Mutating a minibinder against ribosomal protein uL29

The starting design was an 81-residue helical minibinder set against the arginine-rich helices of large ribosomal subunit protein uL29 from Thermoprotei. All structures and effects described here were predicted by a model, not measured, and real binding may differ.

Target sequence: MKASEIRKMPPEERERKLLELRMELAKLRMQSRVGTLTNTSRIRNVRRDIARILTVMREEAKAGKTMVAEEATGEEASEGSTGVEVKQ

Starting binder sequence: SSSEAEAVLNFHLDYFETDEEDDRRYIKSIILRLGPDELRALAEYFALDPDDIEGRRAWKIVKNMSDDDVREILERIADAL

Here is the predicted structure of the unmutated complex.
């Protein structure tokens, strides 16, 4: 799964996919422990997909926190007061 | 140390490898927008799994690195992709 594909996913789909991949990883690791896993590269590929989803989500959360703080300050300032109050 | 920095670098490069130029460019832009806390959190996530030996090793190293050292690793990851 490519990072550009993850960027196009809605947030609910990303969370669902992350849970699916975490469950798949646990299954693959159990199969490896008992010697039934035939394609060990799948563990690596699943870990890669998890890492990319987490990275996209963390970058967007960091960017979104900055944008939300600026929008909230401006919006509250223009409607309710002189615009000097900082929300925490 | 230099060998510790290389271990953290290689751990993260392995997860971001791509053979498509546009995808590589996008990944680079994401990595450069991350901060030290985000990079540490990625290694910490994988370290919660006791079977992830590489993740546990990377977490032990990166949690003790300074923010400036981690920022340098972020830049090196982006440059190496």
């Amino acid at each position: 799964m490519k990072a550009s594909e993850i960027r196009k996913m809605p947030p609910e789909e990303r969370e669902r996919k992350l849970l699916e991949l975490r469950m798949e990883l646990a299954k693959l690791r159990m199969q490896s422990r008992v010697g039934t896993l035939t394609n060990t590269s799948r563990i690596r590929n699943v870990r890669r997909d998890i890492a990319r989803i987490l990275t996209v989500m963390r970058e967007e959360a960091k960017a979104g926190k900055t944008m939300v703080a600026e929008e909230a300050t401006g919006e509250e300032a223009s409607e309710g007061s002189t615009g000097v109050e900082v929300k925490q | 140390s230099s060998s510790e920095a290389e271990a953290v670098l290689n751990f993260h490069l392995d997860y971001f490898e791509t053979d498509e130029e546009d995808d590589r460019r996008y990944i680079k832009s994401i990595i450069l927008r991350l901060g030290p806390d985000e990079l540490r959190a990625l290694a910490e996530y994988f370290a919660l799994d006791p079977d992830d030996i590489e993740g546990r090793r990377a977490w032990k190293i990166v949690k003790n690195m300074s923010d400036d050292d981690v920022r340098e690793i972020l830049e090196r990851i982006a440059d190496a992709l």

Binder Y15, F16, L42, Y45 and F46, from helices 1 and 3, covered a mostly nonpolar patch formed by target I50, A51, L54 and T55. Binder helix 2 lay across the target's N-terminal end. Around the patch, binder D14 and E17 formed salt bridges with target R48, binder E20 with target K2, and the binder loop carrying D49, D51 and D52 with target R29, R33 and R47. This design was the first reference, meaning the best design so far, on which each round was built and judged.

Round 1 introduced D23->W/Y45->D, and predicted binding was far weaker. The variant could not be placed reliably on the target. In the reference, binder D23 hydrogen-bonded to the backbone of target A3, while binder Y45 hydrogen-bonded to target R22 and lay against I50 and L54. Losing the backbone bond or putting a charge beside nonpolar side chains could each have been costly.

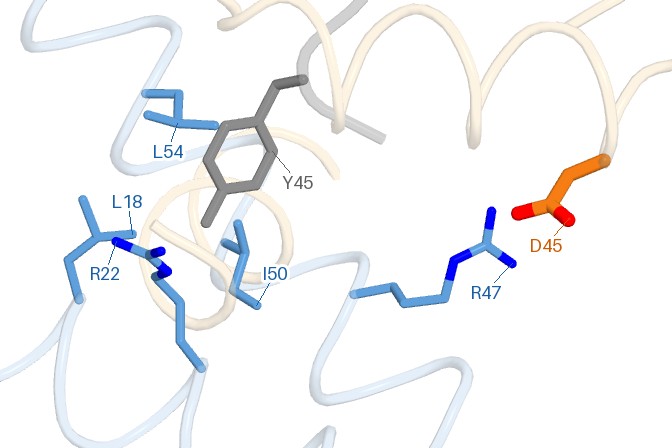
Y45->D overlaid on the reference pose near target R22, I50 and L54, with the old side chain gray, the new one orange and target residues blue. These views use one predicted model apiece and draw its polar contacts as dashes; the text counts only contacts that most of the models share.

Round 2, D14->Y/E38->Q, was predicted to be strongly deleterious, and no dependable binding arrangement emerged. Binder D14 had paired with target R48, and binder E38 had rested against target R58 and K62. Both mutations removed negative charge facing basic residues, a plausible cause, though their shares could not be separated.

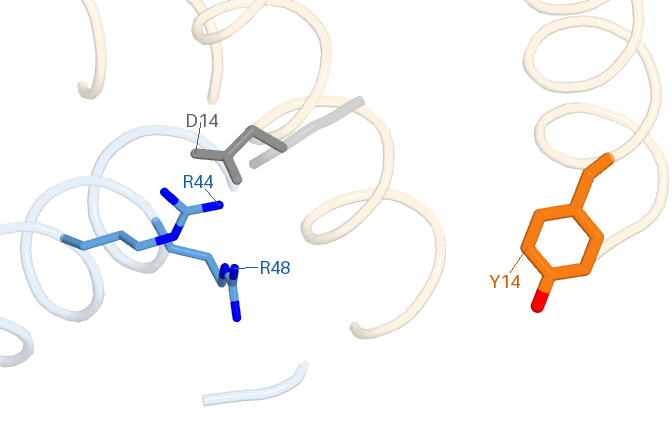
D14->Y overlaid on the reference pose, with target R44 and R48.

In round 3, D52->F left predicted binding about the same and was not kept. This binder loop position gave up salt bridges to target R29 and R47, and the new ring leaned on R47. Binder D49 picked up target R47 and binder D51 picked up target R29, so neighboring acids appeared to cover the loss.

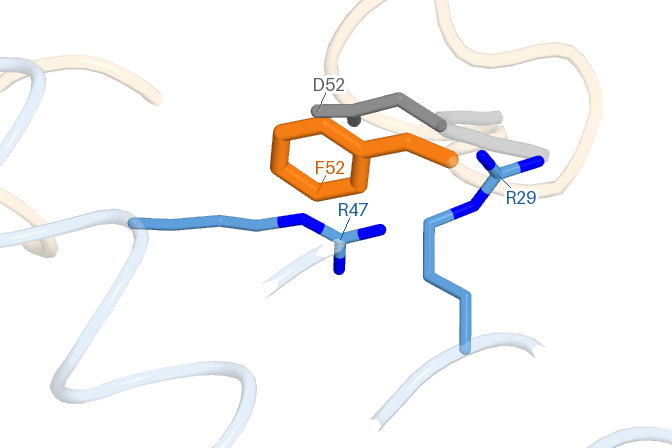
D52->F beside target R29 and R47.

Round 4 combined F16->L/L42->I, which was predicted to be beneficial and became the reference. Binder F16 had sat against target T55, whereas L16 only grazed target A51, R52 and T55. In helix 3, binder position 42 shifted from target A51 and L54 to L54 and T55, and binder I27 gained contact with target R52. The reshaped side chains may have let the helices settle better, but neither mutation was tested alone.

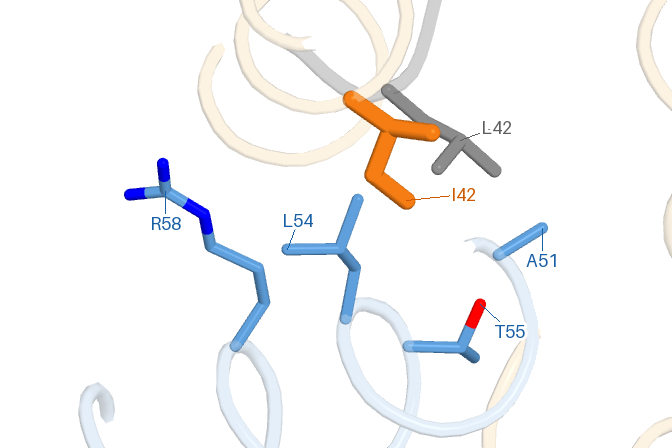
L42->I among target A51, L54, T55 and R58.

E38->D, in round 5, was predicted to be neutral, and the reference stood. The shorter acid in binder helix 3 stayed against target R58 and K62 and formed salt bridges with both. Losses elsewhere may have offset this: binder I27 left target R52, and binder R33 lost a backbone hydrogen bond with target K62.

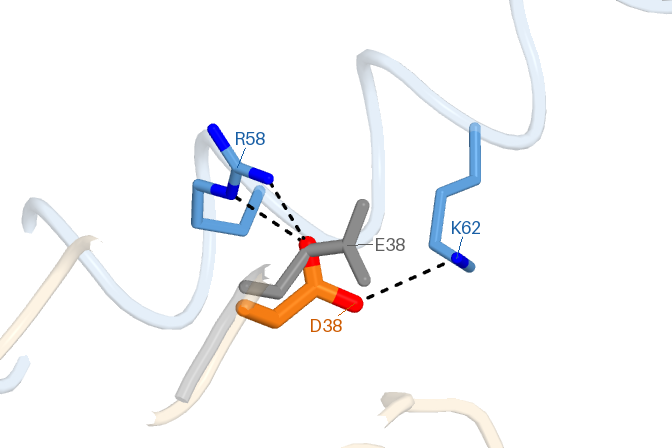
E38->D with target R58 and K62.

Round 6 tried D23->I/E38->D and gave much weaker predicted binding, with no trustworthy model of the complex. Since E38->D alone had been neutral on the same reference, D23->I was the likely cause. Binder D23, in helix 2, had touched target K2, hydrogen-bonded to the backbone of A3 and formed a salt bridge with R52. An isoleucine side chain could supply neither polar interaction.

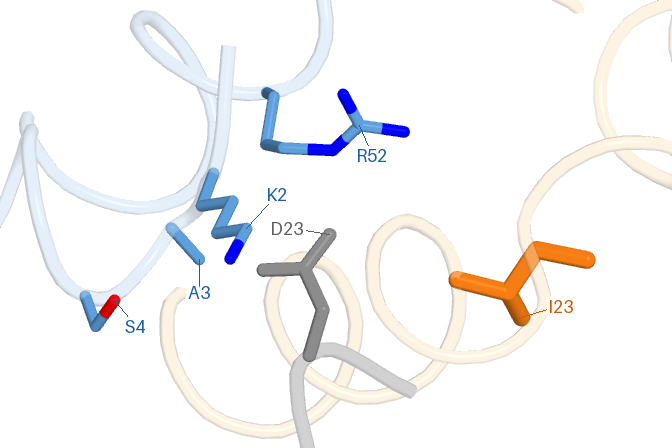
D23->I overlaid on the reference pose, near target K2, A3, S4 and R52.

With D49->Q/E54->D in round 7, predicted binding was essentially unchanged, and the pair was set aside. Binder position 49 lost its salt bridge to target R29, and binder position 54, in helix 4, lost its bridge to target R47. Binder P50 gained a backbone hydrogen bond with target R29. Either this compensated or those charge pairs contributed little, as is common for salt bridges exposed to water.

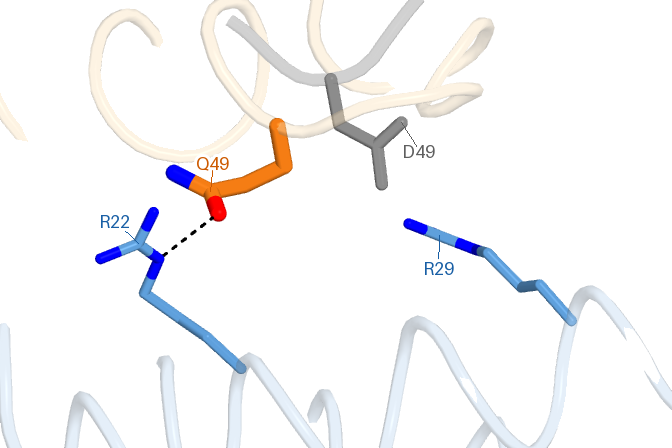
D49->Q near target R22 and R29.

Round 8 made the single mutation Y26->E. Predicted binding was stronger, and the variant became the reference. The glutamate in binder helix 2 kept the tyrosine's contacts with target A3 and R7 and added a salt bridge to R7, the most direct explanation for the gain. Binder I30 also reached target R7, and binder L16 made a backbone hydrogen bond with target R52.

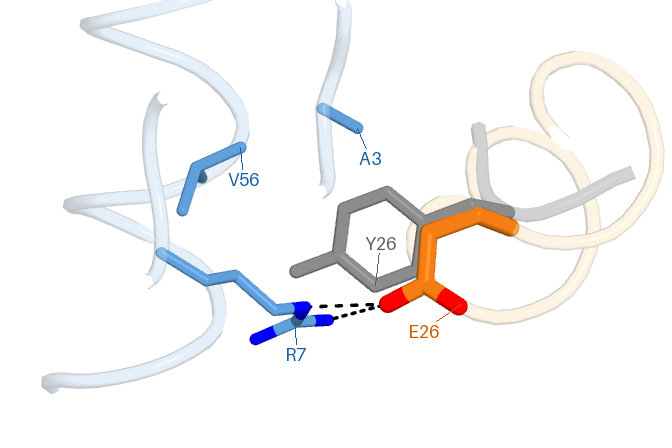
Y26->E with target A3, R7 and V56.

Round 9, D23->W/L34->T/A41->W, was predicted to be deleterious. Binder W23 hydrogen-bonded to the backbone of target M1 and spread over K2, A3, I6 and R52, but the salt bridge to R52 was gone. Binder T34 traded target E59 for K62, and binder W41 reached target L54 as well as R58. The added bulk apparently did not repay what was lost, though no single mutation could be blamed. That W23 allowed a defined complex here hinted that Y45->D had mattered in round 1.

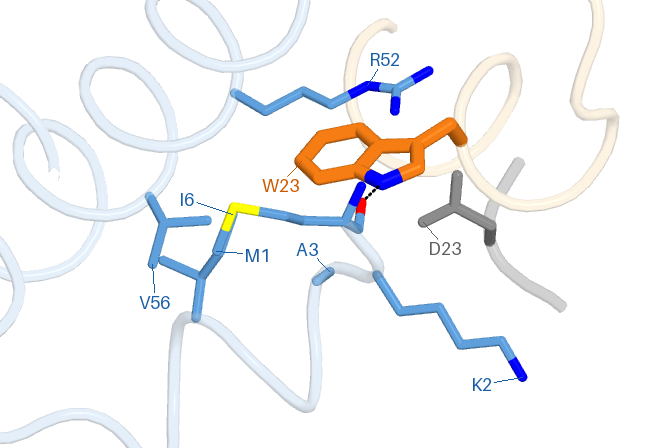
D23->W among target M1, K2, A3, I6 and R52.

In round 10, E17->D was predicted to be neutral and was not retained. This binder loop residue made backbone hydrogen bonds with target R48 and R52 both before and after, which would explain why side-chain length made little difference.

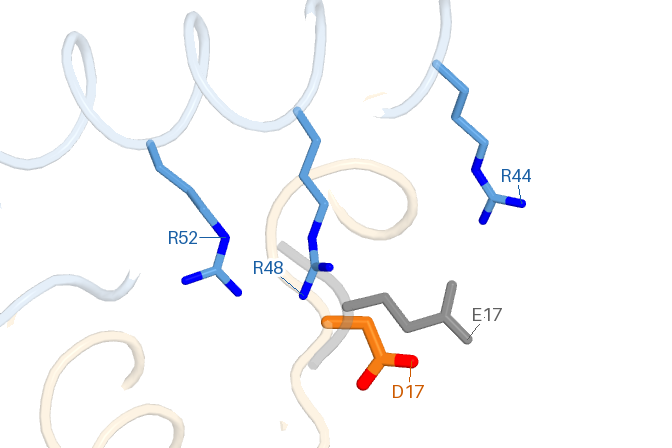
E17->D near target R44, R48 and R52.

Round 11 applied F11->V/D14->E/Y15->F to binder helix 1, and predicted binding weakened. Position 11 lost a faint contact with target R47, while position 14 kept its salt bridge, at this stage with target R44. Binder F15 stayed on target A51 but moved from R48 to R47 and lost the backbone hydrogen bond with R52. Binder helix 3 actually gained contacts with target L54 and R58, so the contacts gave no clear explanation.

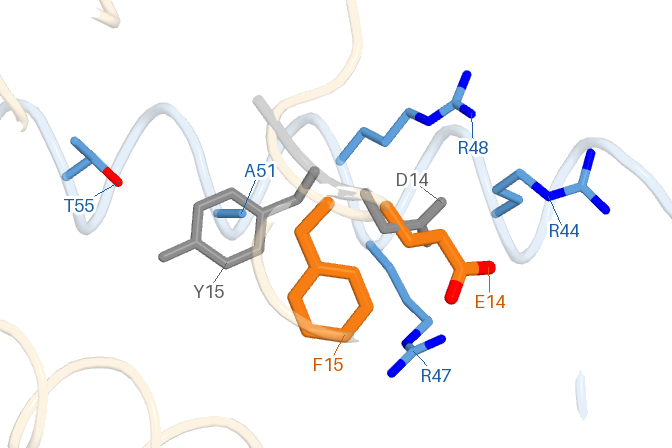
Y15->F and D14->E with target R44, R47, R48 and A51.

E26->P/A41->T followed in round 12 and was predicted to be deleterious. Binder P26 lost the salt bridge to target R7 and only brushed A3 and R7, whereas binder T41 met target R58 as the alanine had. Proline was the likelier cause, since it removed the charge added in round 8 and tends to distort helices, although threonine also suits a helix less well than alanine.

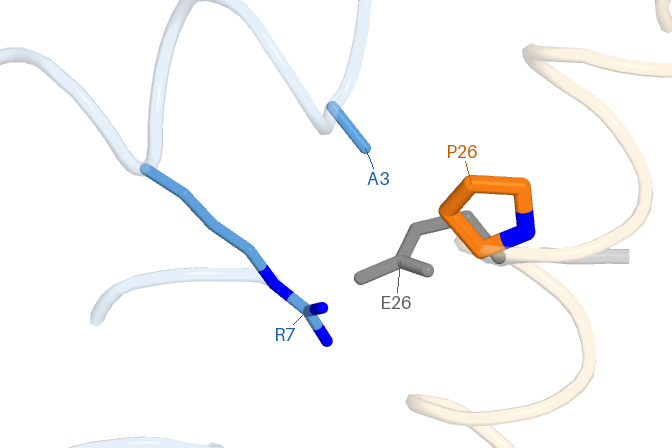
E26->P beside target A3 and R7.

Round 13 tested I42->V/D49->S, for which predicted binding was weaker. Binder I42 had pressed against target T55, but the smaller valine hardly reached L54 or T55. Binder S49 lost the salt bridge to target R29. Because that bridge had been given up without net cost in round 7, looser packing at position 42 seemed the better explanation, though it was not isolated.

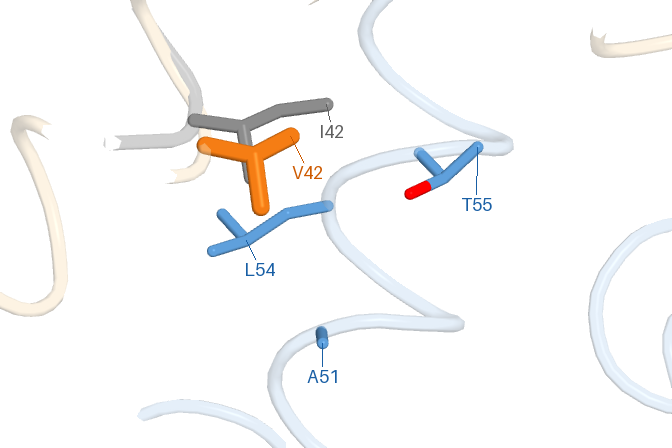
I42->V facing target A51, L54 and T55.

Round 14 brought together Y15->I/E20->D/E38->D. The set was predicted to be strongly beneficial and became the reference. Binder I15 retained only the contact with target A51, binder D20 preserved the salt bridge to target K2, and binder D38 formed bridges with target R58 and K62. Elsewhere, binder D14 paired with target R47, binder E17 met target R48, and binder F46 reached target L54, while helix 2 lost some packing against target R7 and E59. A compact side chain at position 15 may have let its neighbors fit more closely. Still, the gain belonged to the whole set, and E38->D alone had been neutral on an earlier reference.

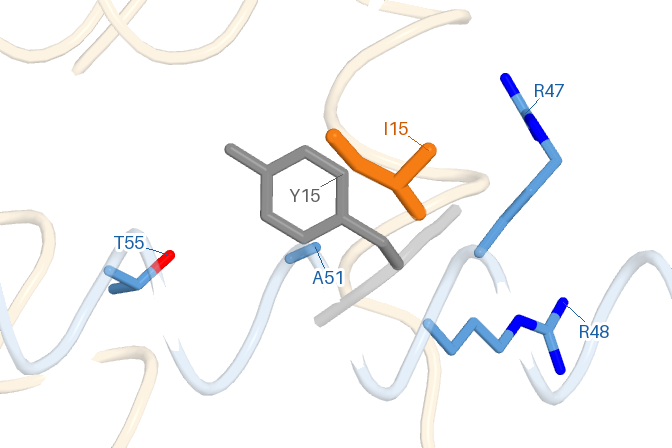
Y15->I among target R47, R48, A51 and T55.

In round 15, G35->W made no appreciable difference to predicted binding and was not adopted. The binder's loop glycine had scarcely met target K62, and the tryptophan lay against it. Covering a flexible lysine at the edge of the site probably offered little.

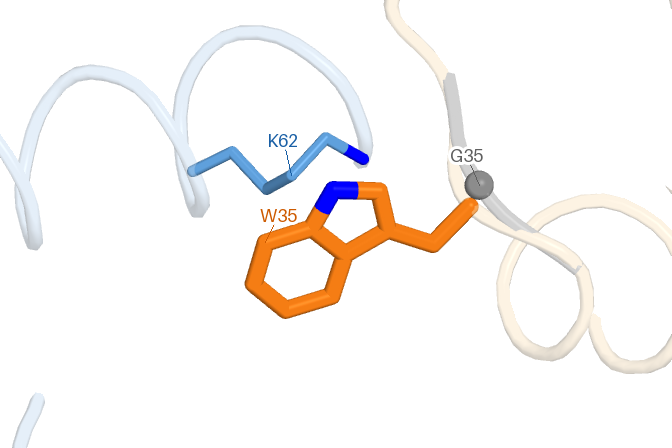
G35->W next to target K62.

Round 16, E17->G/L34->F, was predicted to be neutral, leaving the reference in place. Binder G17 no longer had a side chain to rest on target R48 but made backbone hydrogen bonds with R48 and R52, consistent with round 10. Binder F34 kept contact with target R58 and exchanged E59 for T55, apparently an even trade.

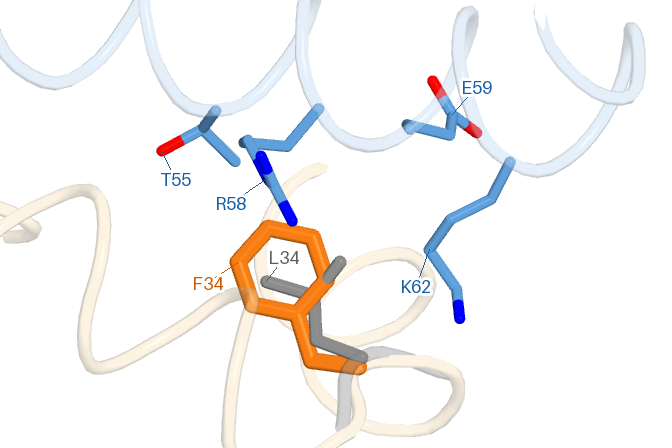
L34->F, with the earlier binder overlaid on the new pose, near target T55, R58, E59 and K62.

Round 17 introduced D20->Q/E26->F/D38->Q. Predicted binding was far weaker, and the binder's position on the target became uncertain. In the reference, binder D20 had paired with target K2, binder E26 with target R7, and binder D38 with target R58 and K62. Neutralizing these acids together probably removed too much attraction to the basic surface, though their individual weights remained unknown.

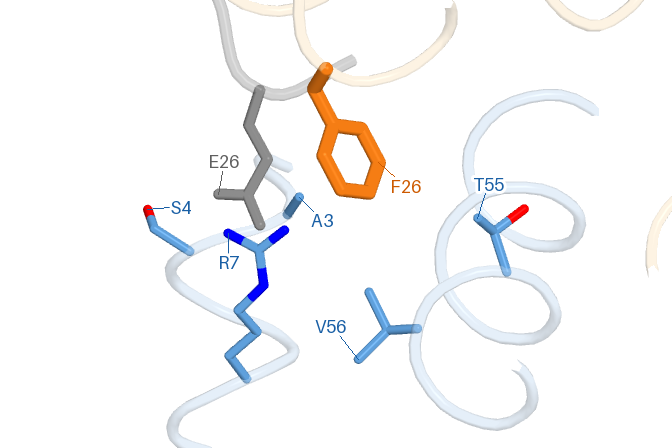
E26->F with target A3, S4, R7, T55 and V56.

The best design overall was the round 14 variant, with predicted binding far stronger than that of the start and a confidently modelled interface. It carried Y15->I/F16->L/E20->D/Y26->E/E38->D/L42->I.

Final binder sequence: SSSEAEAVLNFHLDILETDDEDDRREIKSIILRLGPDDLRAIAEYFALDPDDIEGRRAWKIVKNMSDDDVREILERIADAL

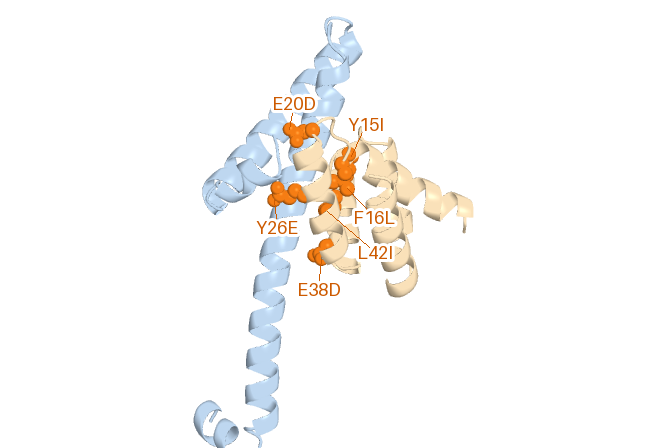
The final complex, with the target pale blue, the binder pale orange and side chains that differ from the start as orange spheres.

Taken together, the predictions favored a nonpolar center surrounded by acids. At the center, binder Y45 and F46 laid aromatic rings over target I50 and L54, although F46 was never varied, and binder I15 sat on target A51. The preferred designs had medium-sized aliphatic side chains at binder positions 15, 16 and 42, each introduced alongside other mutations.

Around that center, the predictions favored aspartate at binder position 23, where it could engage both the backbone of target A3 and the charge of R52, and glutamate at binder position 26, facing target R7. The best design also had acids at binder position 14 for target R47 and R48, at 20 for target K2, and at 38 for target R58 and K62. Binder positions 17 and 35 were tolerant, and the binder's acidic loop at 49 to 52 could spare a charge.

The predictions argued against a hydrophobic residue at binder position 23 and against removing several acids at once from positions 14, 20, 26 and 38. On the less direct evidence of combined mutations, they also disfavored aspartate in place of binder Y45, proline in helix 2, and shrinking position 42 to valine. Extra aromatic bulk in the binder's loops, at positions 34, 35 or 52, brought no predicted gain.